Replacements in an antibody Fv against a HicB-like antitoxin domain

An aspartate near the end of a helix marks the binding site on the target, a HicB-like antitoxin domain-containing protein from an unclassified Alkalinema. Two glutamates and a histidine lie just before it, with hydrophobic side chains and a histidine-bearing loop nearby. All structures and binding effects here are computed, and none has been tested experimentally.

Target sequence: MHNPYTMVIQWSALEQNYAVFFPEFEGIVHQPCATGRTFAEAAQRGQQALHILIEHLEDGGLPLPAPKTHPHPRQVA

Starting Fv: VH: EVQLVESGGGLIQPGGSLRLSCAASGLTSNKFAMSWVRQAPGKGLEWVSVIRRKGKTGYADSVKGRFTISRDNSKNTLYLQMNSLRAEDTAVYYCARFYLMITSWGQGTLVTVSS VL: DIQMTQSPSSLSASVGDRVTITCQASQDIFYNLNWYQQKPGKAPKLLIYDADNLQTGVPSRFSGSGSGTDFTFTISSLQPEDIATYYCQQSYIYPRTFGQGTRLEIK

Here is the predicted structure of the unmutated complex.
């Protein structure tokens, strides 16, 4: 199903690619978790990497991090 | 302290069967994926099989259809049923878990398949 | 299956030398690469996980780097107790394949 984790895609000038990060997994696994030559490729590879990351944590008996909770959107007055 | 102790190795003729056991202590083995890894004399490491936390199993192509991994949660013990053994199955067999920084290995049990 | 090719198969170096071992995967495994040390008659010992993370209790002279298909393991200053065979292992998909090993000798 859906994995309600945050994906961040950021251009790396040094590597000349898009790097994928999952903030909820910081300090748990290697980051970046994936890269891509285009934004779309990075997003696709990021989803694949997340699926595998979750399987690795479960296989190792490690707890999955809690997804970030977002407050209700507010309009700026 | 986590300990994994393999047993059940020995000498067997080609076509025979053996069941290896891995008794675990210091962990609850059904909360982790557990694997068998083998090493033929003088050779490198070869991953053989896994039983995942949720019960799904996997096998190396070289043993698929002949070997069956299982576990008995009441005994905290992992098993490898080896059927239709071949000379190339001769190896030290380790039970292990190795996912990210989590690593535990037994000392191994020797299986020799020879006429 | 993902093939893992280590180089060299064996090497000999002096105490204090910088030692480098490489590992190439047959397809992209991202950062899912472990390095193990195995001494004769012993089970393998994890040194590096996820390409570049040093396992707790492992001396800082050991390090790893790389991603994708090309990975490097380094001992910055070889010590006598580092005599062993070293294996890379991909942890991306099953089967969790190993490299063929690199035998390291001193002298």
């Amino acid at each position: 199903m859906h994995n309600p984790y945050t994906m961040v895609i950021q251009w790396s000038a040094l590597e000349q690619n898009y790097a994928v990060f999952f903030p909820e997994f910081e300090g748990i696994v290697h980051q970046p978790c994936a890269t891509g030559r285009t934004f779309a490729e990075a997003a696709q590879r990021g989803q694949q990497a997340l699926h595998i990351l979750i399987e690795h944590l479960e296989d190792g008996g490690l707890p999955l991090p809690a997804p970030k909770t977002h407050p209700h959107p507010r309009q700026v007055a | 302290e986590v300990q994994l102790v393999e047993s059940g190795g020995g000498l067997i003729q080609p076509g025979g069967s053996l069941r290896l056991s891995c008794a675990a202590s210091g962990l609850t083995s059904n909360k982790f994926a557990m694997s068998w890894v083998r090493q033929a004399p003088g050779k490198g490491l070869e991953w053989v099989s896994v039983i995942r936390r949720k019960g799904k199993t996997g096998y190396a192509d070289s043993v698929k259809g002949r070997f069956t991994i299982s576990r008995d949660n009441s005994k905290n013990t992992l098993y490898l049923q080896m059927n239709s053994l071949r000379a190339e199955d001769t190896a030290v067999y380790y039970c292990a878990r190795f996912y990210l920084m989590i690593t535990s290995w037994g000392q191994g049990t020797l299986v020799t398949v020879s006429s | 299956d993902i093939q893992m090719t280590q180089s060299p198969s064996s090497l000999s170096a002096s105490v204090g030398d910088r030692v480098t071992i490489t590992c190439q995967a047959s397809q992209d495994i991202f950062y899912n690469l472990n390095w193990y040390q195995q001494k004769p008659g012993k089970a393998p010992k994890l040194l590096i996980y996820d390409a570049d993370n040093l396992q707790t209790g492992v001396p800082s002279r050991f390090s790893g780097s790389g991603s994708g298909t090309d990975f490097t393991f380094t001992i910055s200053s070889l010590q006598p107790e580092d005599i062993a065979t070293y294996y890379c292992q991909q942890s991306y998909i099953y089967p969790r394949t190993f490299g063929q090993g690199t035998r390291l000798e001193i002298k």

Numbering is sequential along each chain. Antibody residues are labelled heavy or light, and all others belong to the target. Each mutant is built on and compared with the template, the best design so far, which changes only where stated.

1. The interface after heavy L100T/light D52P is predicted to be less stable. Heavy L100 in CDR-H3 grazes V29, L57 and L62, whereas threonine makes no lasting contact. In CDR-L2, proline rests against H30 but cannot keep the hydrogen bond made by light D52. Light D50 also loses its bond to the H30 backbone. These losses plausibly outweigh a new bond from heavy R53 to the E58 backbone.

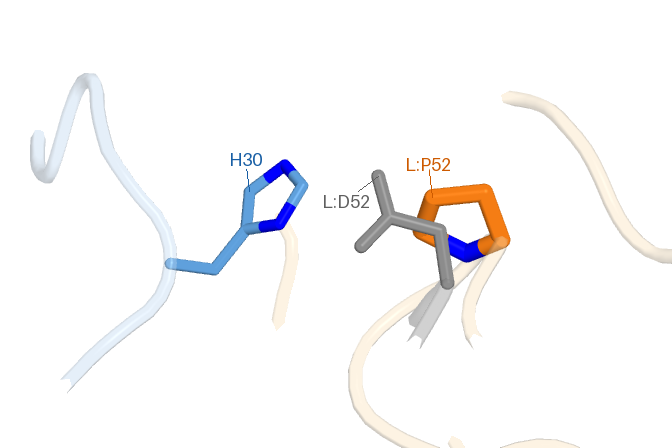
Light D52P beside target H30, with the old side chain gray, the new one orange and target residues blue. Here and below, any dashes link polar atoms that lie close in one sampled model; the discussion ignores those that don't recur across predictions.

2. Benchmarked against the template, heavy A33V/light D50T ranks lower for predicted binding. No reliable complex emerges. In the template, heavy A33 in CDR-H1 lies against D59 and bonds to it backbone to backbone, while light D50 in CDR-L2 touches H30 and bonds to its backbone. A branched valine may crowd the close approach to D59, but either replacement could be responsible.

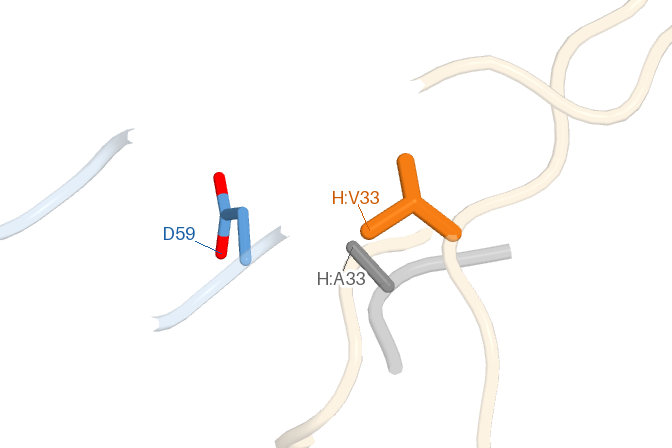
Heavy A33V with target D59.

3. Swap in heavy K31S/A33D, both in CDR-H1, and the Fv is expected to bind far more weakly. Its placement on the target becomes uncertain. Heavy K31 only brushes E58 and G61, so suspicion falls more on the new aspartate, which would bring negative charge up against D59.

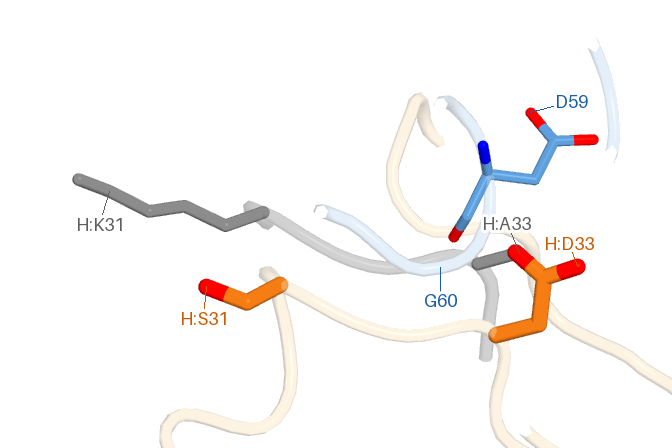
Heavy K31S/A33D with target D59 and G60.

4. With heavy K54R/light D52Q, the modelled interface is about as stable as before. Arginine in CDR-H2 keeps the lysine's salt bridge to E58. Glutamine keeps a hydrogen bond to H30 and also packs against it, suggesting that this contact does not require a negative charge. The template is retained.

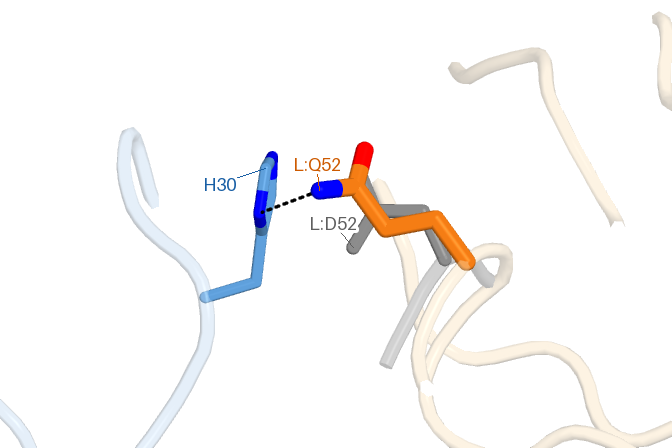
Light D52Q with target H30.

5. The heavy Y99E/light D50I mutant falls far below the template in predicted binding. It has no dependable binding geometry. Heavy Y99 in CDR-H3 normally covers D59 and G60, and glutamate would trade that ring for a charge likely to repel D59. Isoleucine simultaneously removes a polar side chain beside H30.

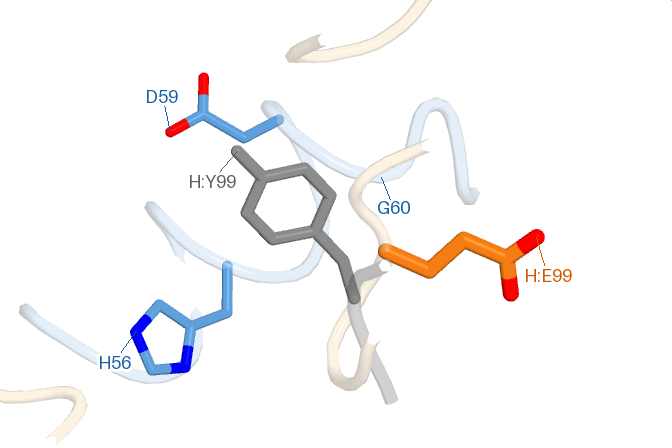
Heavy Y99E with target H56, D59 and G60.

6. Introduce heavy A33W/light N53D and the Fv becomes a much weaker binder in the prediction. The model finds no convincing arrangement. Light N53 in CDR-L2 has only marginal contact with H30. The likelier cause is tryptophan, whose bulk would be hard to fit where the heavy backbone meets D59.

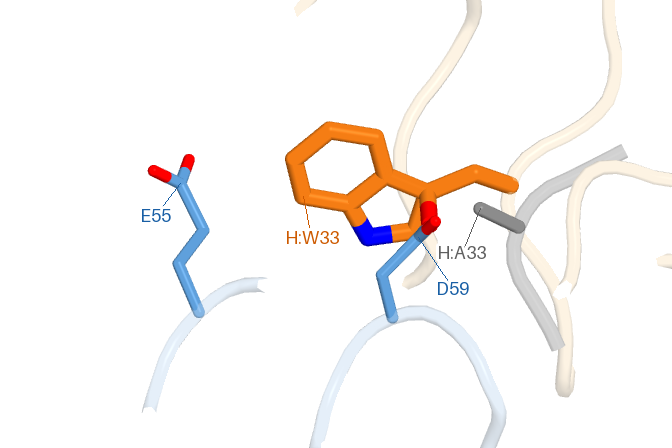
Heavy A33W with target E55 and D59.

7. The interface after heavy F32N/light N32F is predicted to be more stable. In CDR-L1, asparagine only skims H56, whereas phenylalanine settles against I52, L53 and H56. Covering this largely hydrophobic helix face plausibly repays the loss in CDR-H1, where asparagine gives up the ring's packing on G60 and G61. Heavy L100 and light R96 now engage H56, and light F30 reaches Q48, although light Y31 leaves P32 and light D50 loses its bond to the H30 backbone. Both replacements enter the template.

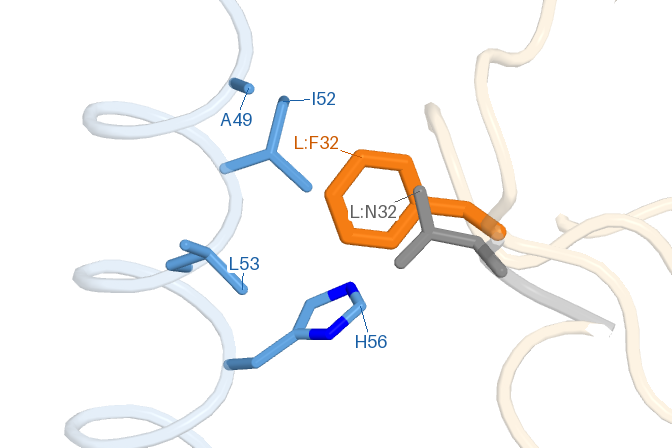
Light N32F with target A49, I52, L53 and H56.

8. Against this new template, light Y31N/Y94R ranks far lower for computed binding. The complex is not reliably defined. Light Y31 in CDR-L1 lies on H30 and C33, and light Y94 in CDR-L3 hydrogen-bonds to D59. Asparagine may be too short to engage the loop, and arginine, despite its complementary charge, may not reproduce the tyrosine's geometry.

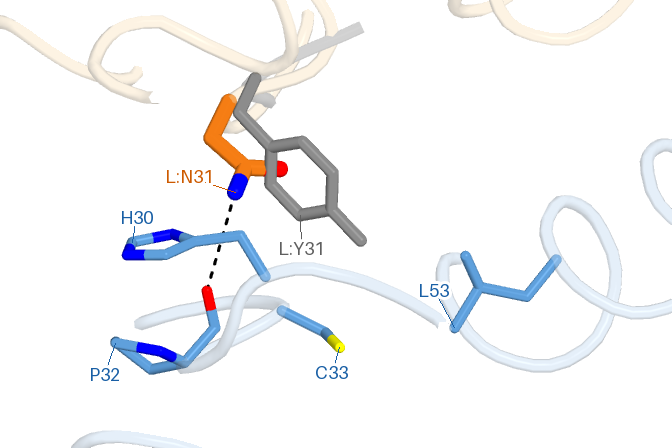
Light Y31N with target H30, P32, C33 and L53.

9. Swap in heavy R52K/light F32L and predicted binding is far weaker. No credible docked structure results, although both replacements are conservative. Heavy R52 in CDR-H2 forms salt bridges with E55 and D59, which lysine's single amino group may span poorly. Leucine stays hydrophobic but offers I52, L53 and H56 no flat ring.

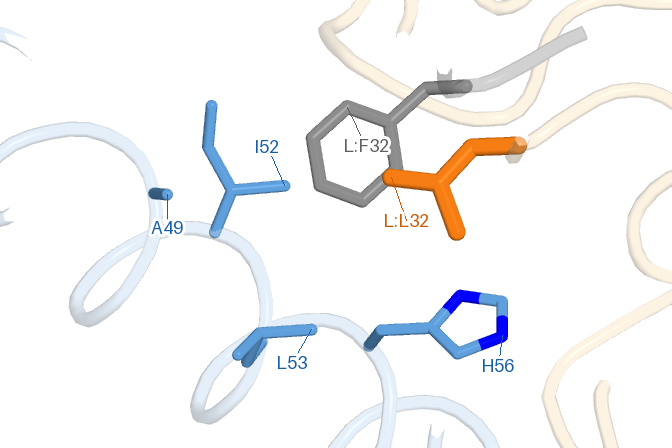
Light F32L with target A49, I52, L53 and H56.

10. With heavy Y99K/light S91R, the computed interface is less stable. Arginine in CDR-L3 keeps the serine's backbone bond to H56 and adds side-chain bonding and packing there. Heavy R53 also meets E58, and light Y92 bonds to Q48. However, lysine hardly reaches G60, where tyrosine covered both D59 and G60, and heavy I102 leaves L62. The lost packing may matter more than the gains.

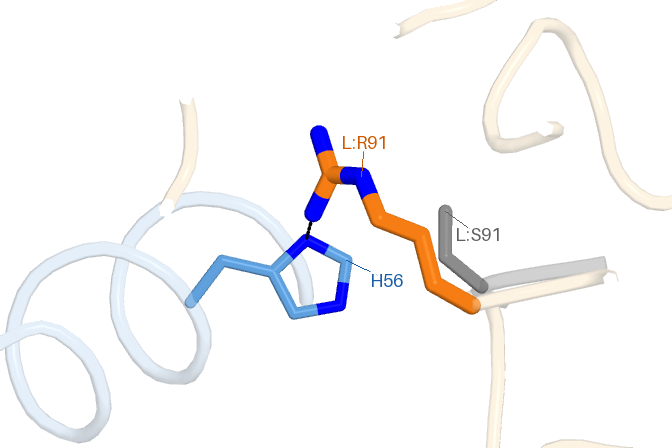
Light S91R with target H56.

11. Compared with the template, light F32W/Y94K ranks far lower for predicted binding. The Fv has no well-supported position. Tryptophan may be too large for the space against I52, L53 and H56. Lysine removes the hydroxyl that bonds to D59, so this is another unfavorable pair with a basic residue at light 94.

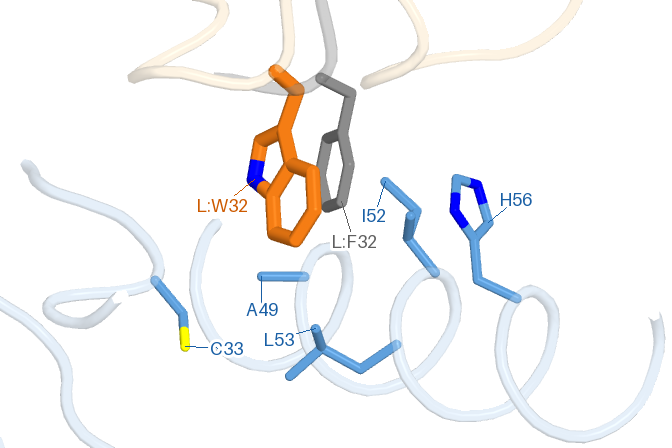
Light F32W with target C33, A49, I52, L53 and H56.

12. Put in light F32L/R96S and the Fv is expected to be a much weaker binder. The modelled complex is unreliable. Both original side chains engage H56, the phenylalanine by packing and the CDR-L3 arginine by a hydrogen bond that serine is probably too short to make. Leucine at light 32 has now fared poorly with different partners, which implicates it without isolating it.

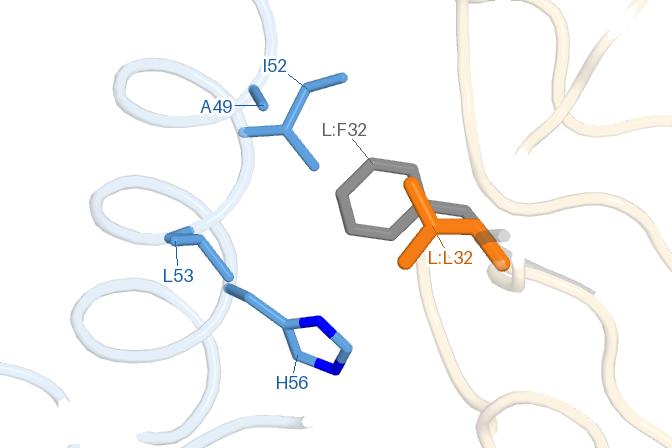
Light F32L with target A49, I52, L53 and H56.

13. The interface after light F32Y/D52F is predicted to be far less stable. Tyrosine keeps I52 and H56 but loses L53, perhaps because its hydroxyl suits that nonpolar surface poorly. Phenylalanine at light 52 touches H30 without the aspartate's hydrogen bond. Packing also lapses between heavy Y99 and D59, heavy I102 and L62, and light F30 and Q48. A new bond from heavy N32 to the G60 backbone evidently does not compensate.

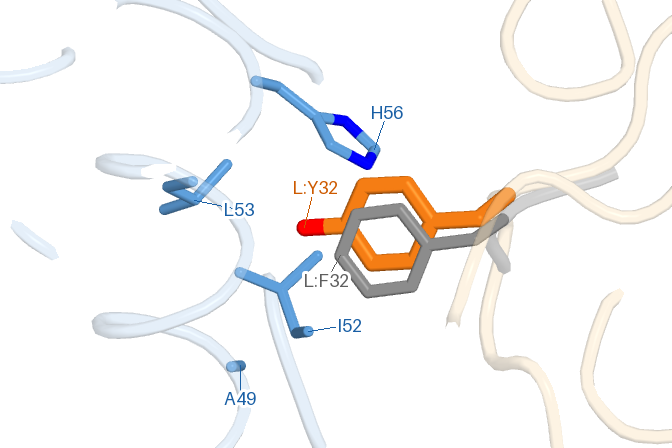
Light F32Y with target A49, I52, L53 and H56.

14. Benchmarked against the template, heavy R52I/light D28L ranks much lower for modelled binding. No trustworthy complex forms. Each replacement removes charge pairing, between heavy R52 and the acidic E55 and D59, and between light D28 in CDR-L1 and R45. Hydrocarbon side chains would leave those target charges without their partners.

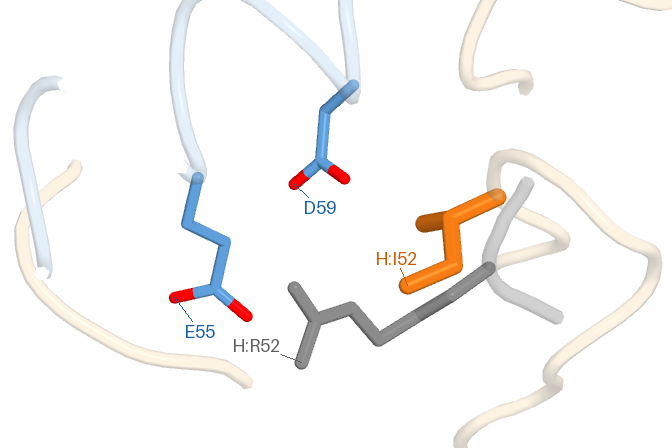
Heavy R52I with target E55 and D59.

15. Swap in heavy A33K/light R96Y and the Fv ends up far weaker in predicted binding. Its orientation is unresolved. Lysine could complement D59, yet this mutant joins those with valine, aspartate and tryptophan at heavy 33, which points to limited space. Tyrosine also displaces the arginine that bonds to H56.

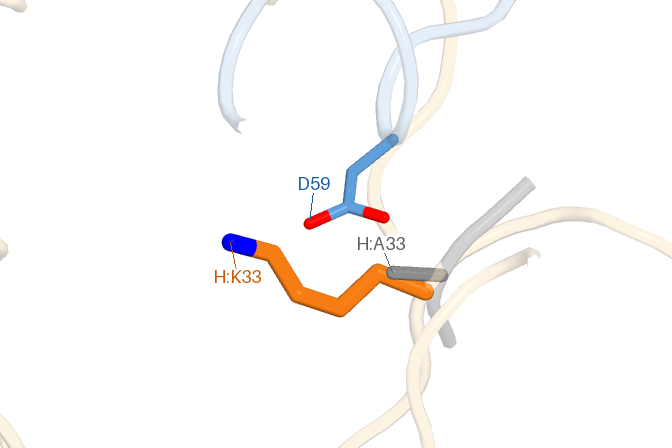
Heavy A33K with target D59.

16. With heavy N32F/R52Q, the interface is expected to be much less stable. The model cannot place the Fv with confidence. Heavy N32 has only glancing contact with D59, G60 and G61, and phenylalanine there was accommodated in the starting design. The more probable liability is glutamine, which is polar but cannot form salt bridges with E55 and D59.

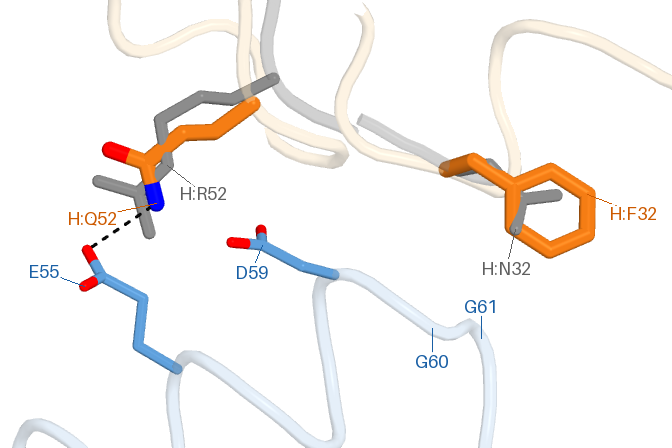
Heavy N32F/R52Q with target E55, D59, G60 and G61.

17. The heavy R52V/light D52E mutant ranks far below the template for predicted binding. It yields no dependable structure of the complex. Glutamate lengthens the side chain that bonds to H30, a modest change. Valine lacks both the reach and the charge to pair with E55 and D59, and so seems the likelier cause.

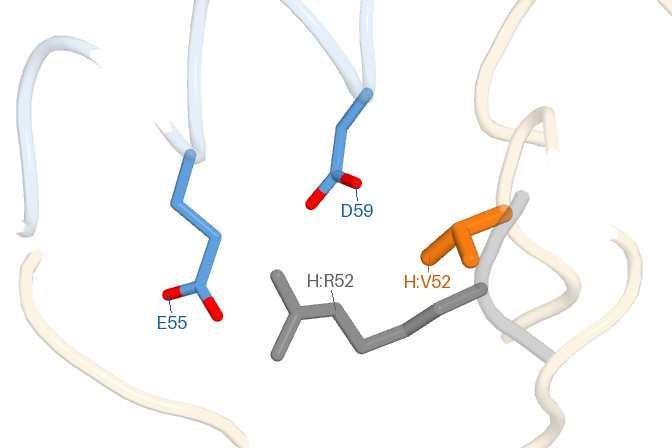
Heavy R52V with target E55 and D59.

18. Swap in heavy R53H/light Y31K and the Fv is predicted to be a far stronger binder. In CDR-H2, arginine only grazes E58 and D59, whereas the more compact histidine packs against both and bonds to D59 through backbone and side chain. Lysine exchanges the tyrosine's packing on H30 and C33 for hydrogen bonds to the H30 and P32 backbone, whose carbonyls suit an amino group. Heavy R52 adds packing on D59, heavy Y99 reaches H56, and heavy R97 bonds to the G60 backbone, while light D52 loses its side-chain bond to H30. The gain cannot be divided between the replacements, and both are kept.

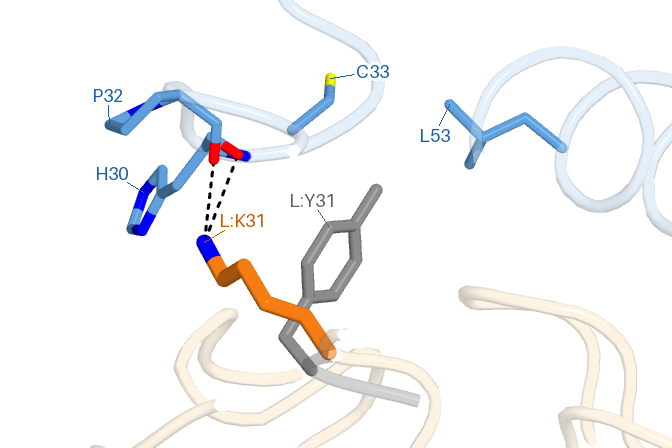
Light Y31K with target H30, P32, C33 and L53.

The best design overall carries heavy F32N/R53H and light Y31K/N32F. It ranks far above the start for predicted binding, with moderate confidence in its modelled interface.

Final Fv: VH: EVQLVESGGGLIQPGGSLRLSCAASGLTSNKNAMSWVRQAPGKGLEWVSVIRHKGKTGYADSVKGRFTISRDNSKNTLYLQMNSLRAEDTAVYYCARFYLMITSWGQGTLVTVSS VL: DIQMTQSPSSLSASVGDRVTITCQASQDIFKFLNWYQQKPGKAPKLLIYDADNLQTGVPSRFSGSGSGTDFTFTISSLQPEDIATYYCQQSYIYPRTFGQGTRLEIK

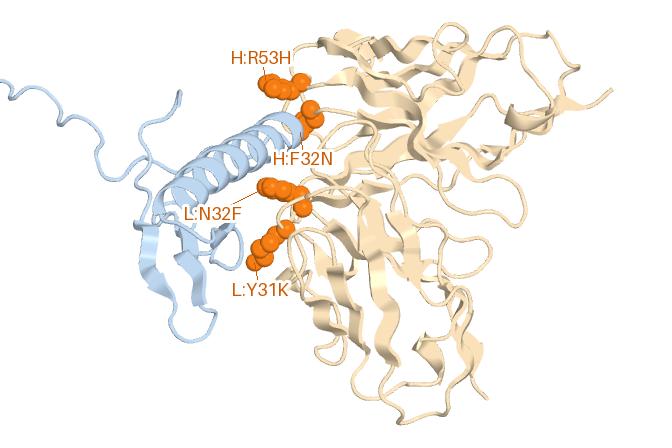
The final complex, with the target pale blue, the Fv pale orange and side chains that differ from the start as orange spheres.

Because every replacement was tested in a pair, preferences at single positions remain inferences. Around D59, the predictions favor a close fit with well-placed hydrogen-bond donors: a small alanine at heavy 33, arginine at heavy 52 bridging E55 and D59, histidine at heavy 53, and tyrosines at heavy 99 and light 94.

Along the helix, they favor phenylalanine at light 32 against A49, I52, L53 and H56. H56 also takes hydrogen bonds from light R96 and the light S91 backbone, and heavy L100 and I102 supply nonpolar cover at L57 and L62. Toward the edges, an acid at light 28 suits R45, and a long donor such as lysine at light 31 suits the backbone of the H30 loop.

The predictions argue against enlarging heavy 33, replacing heavy R52 even with lysine, and exchanging light F32 for leucine, tyrosine or tryptophan. They also disfavor charged substitutes for heavy Y99 and light Y94. Positive charge alone appears insufficient at this acidic site, where a side chain also needs the right reach and shape.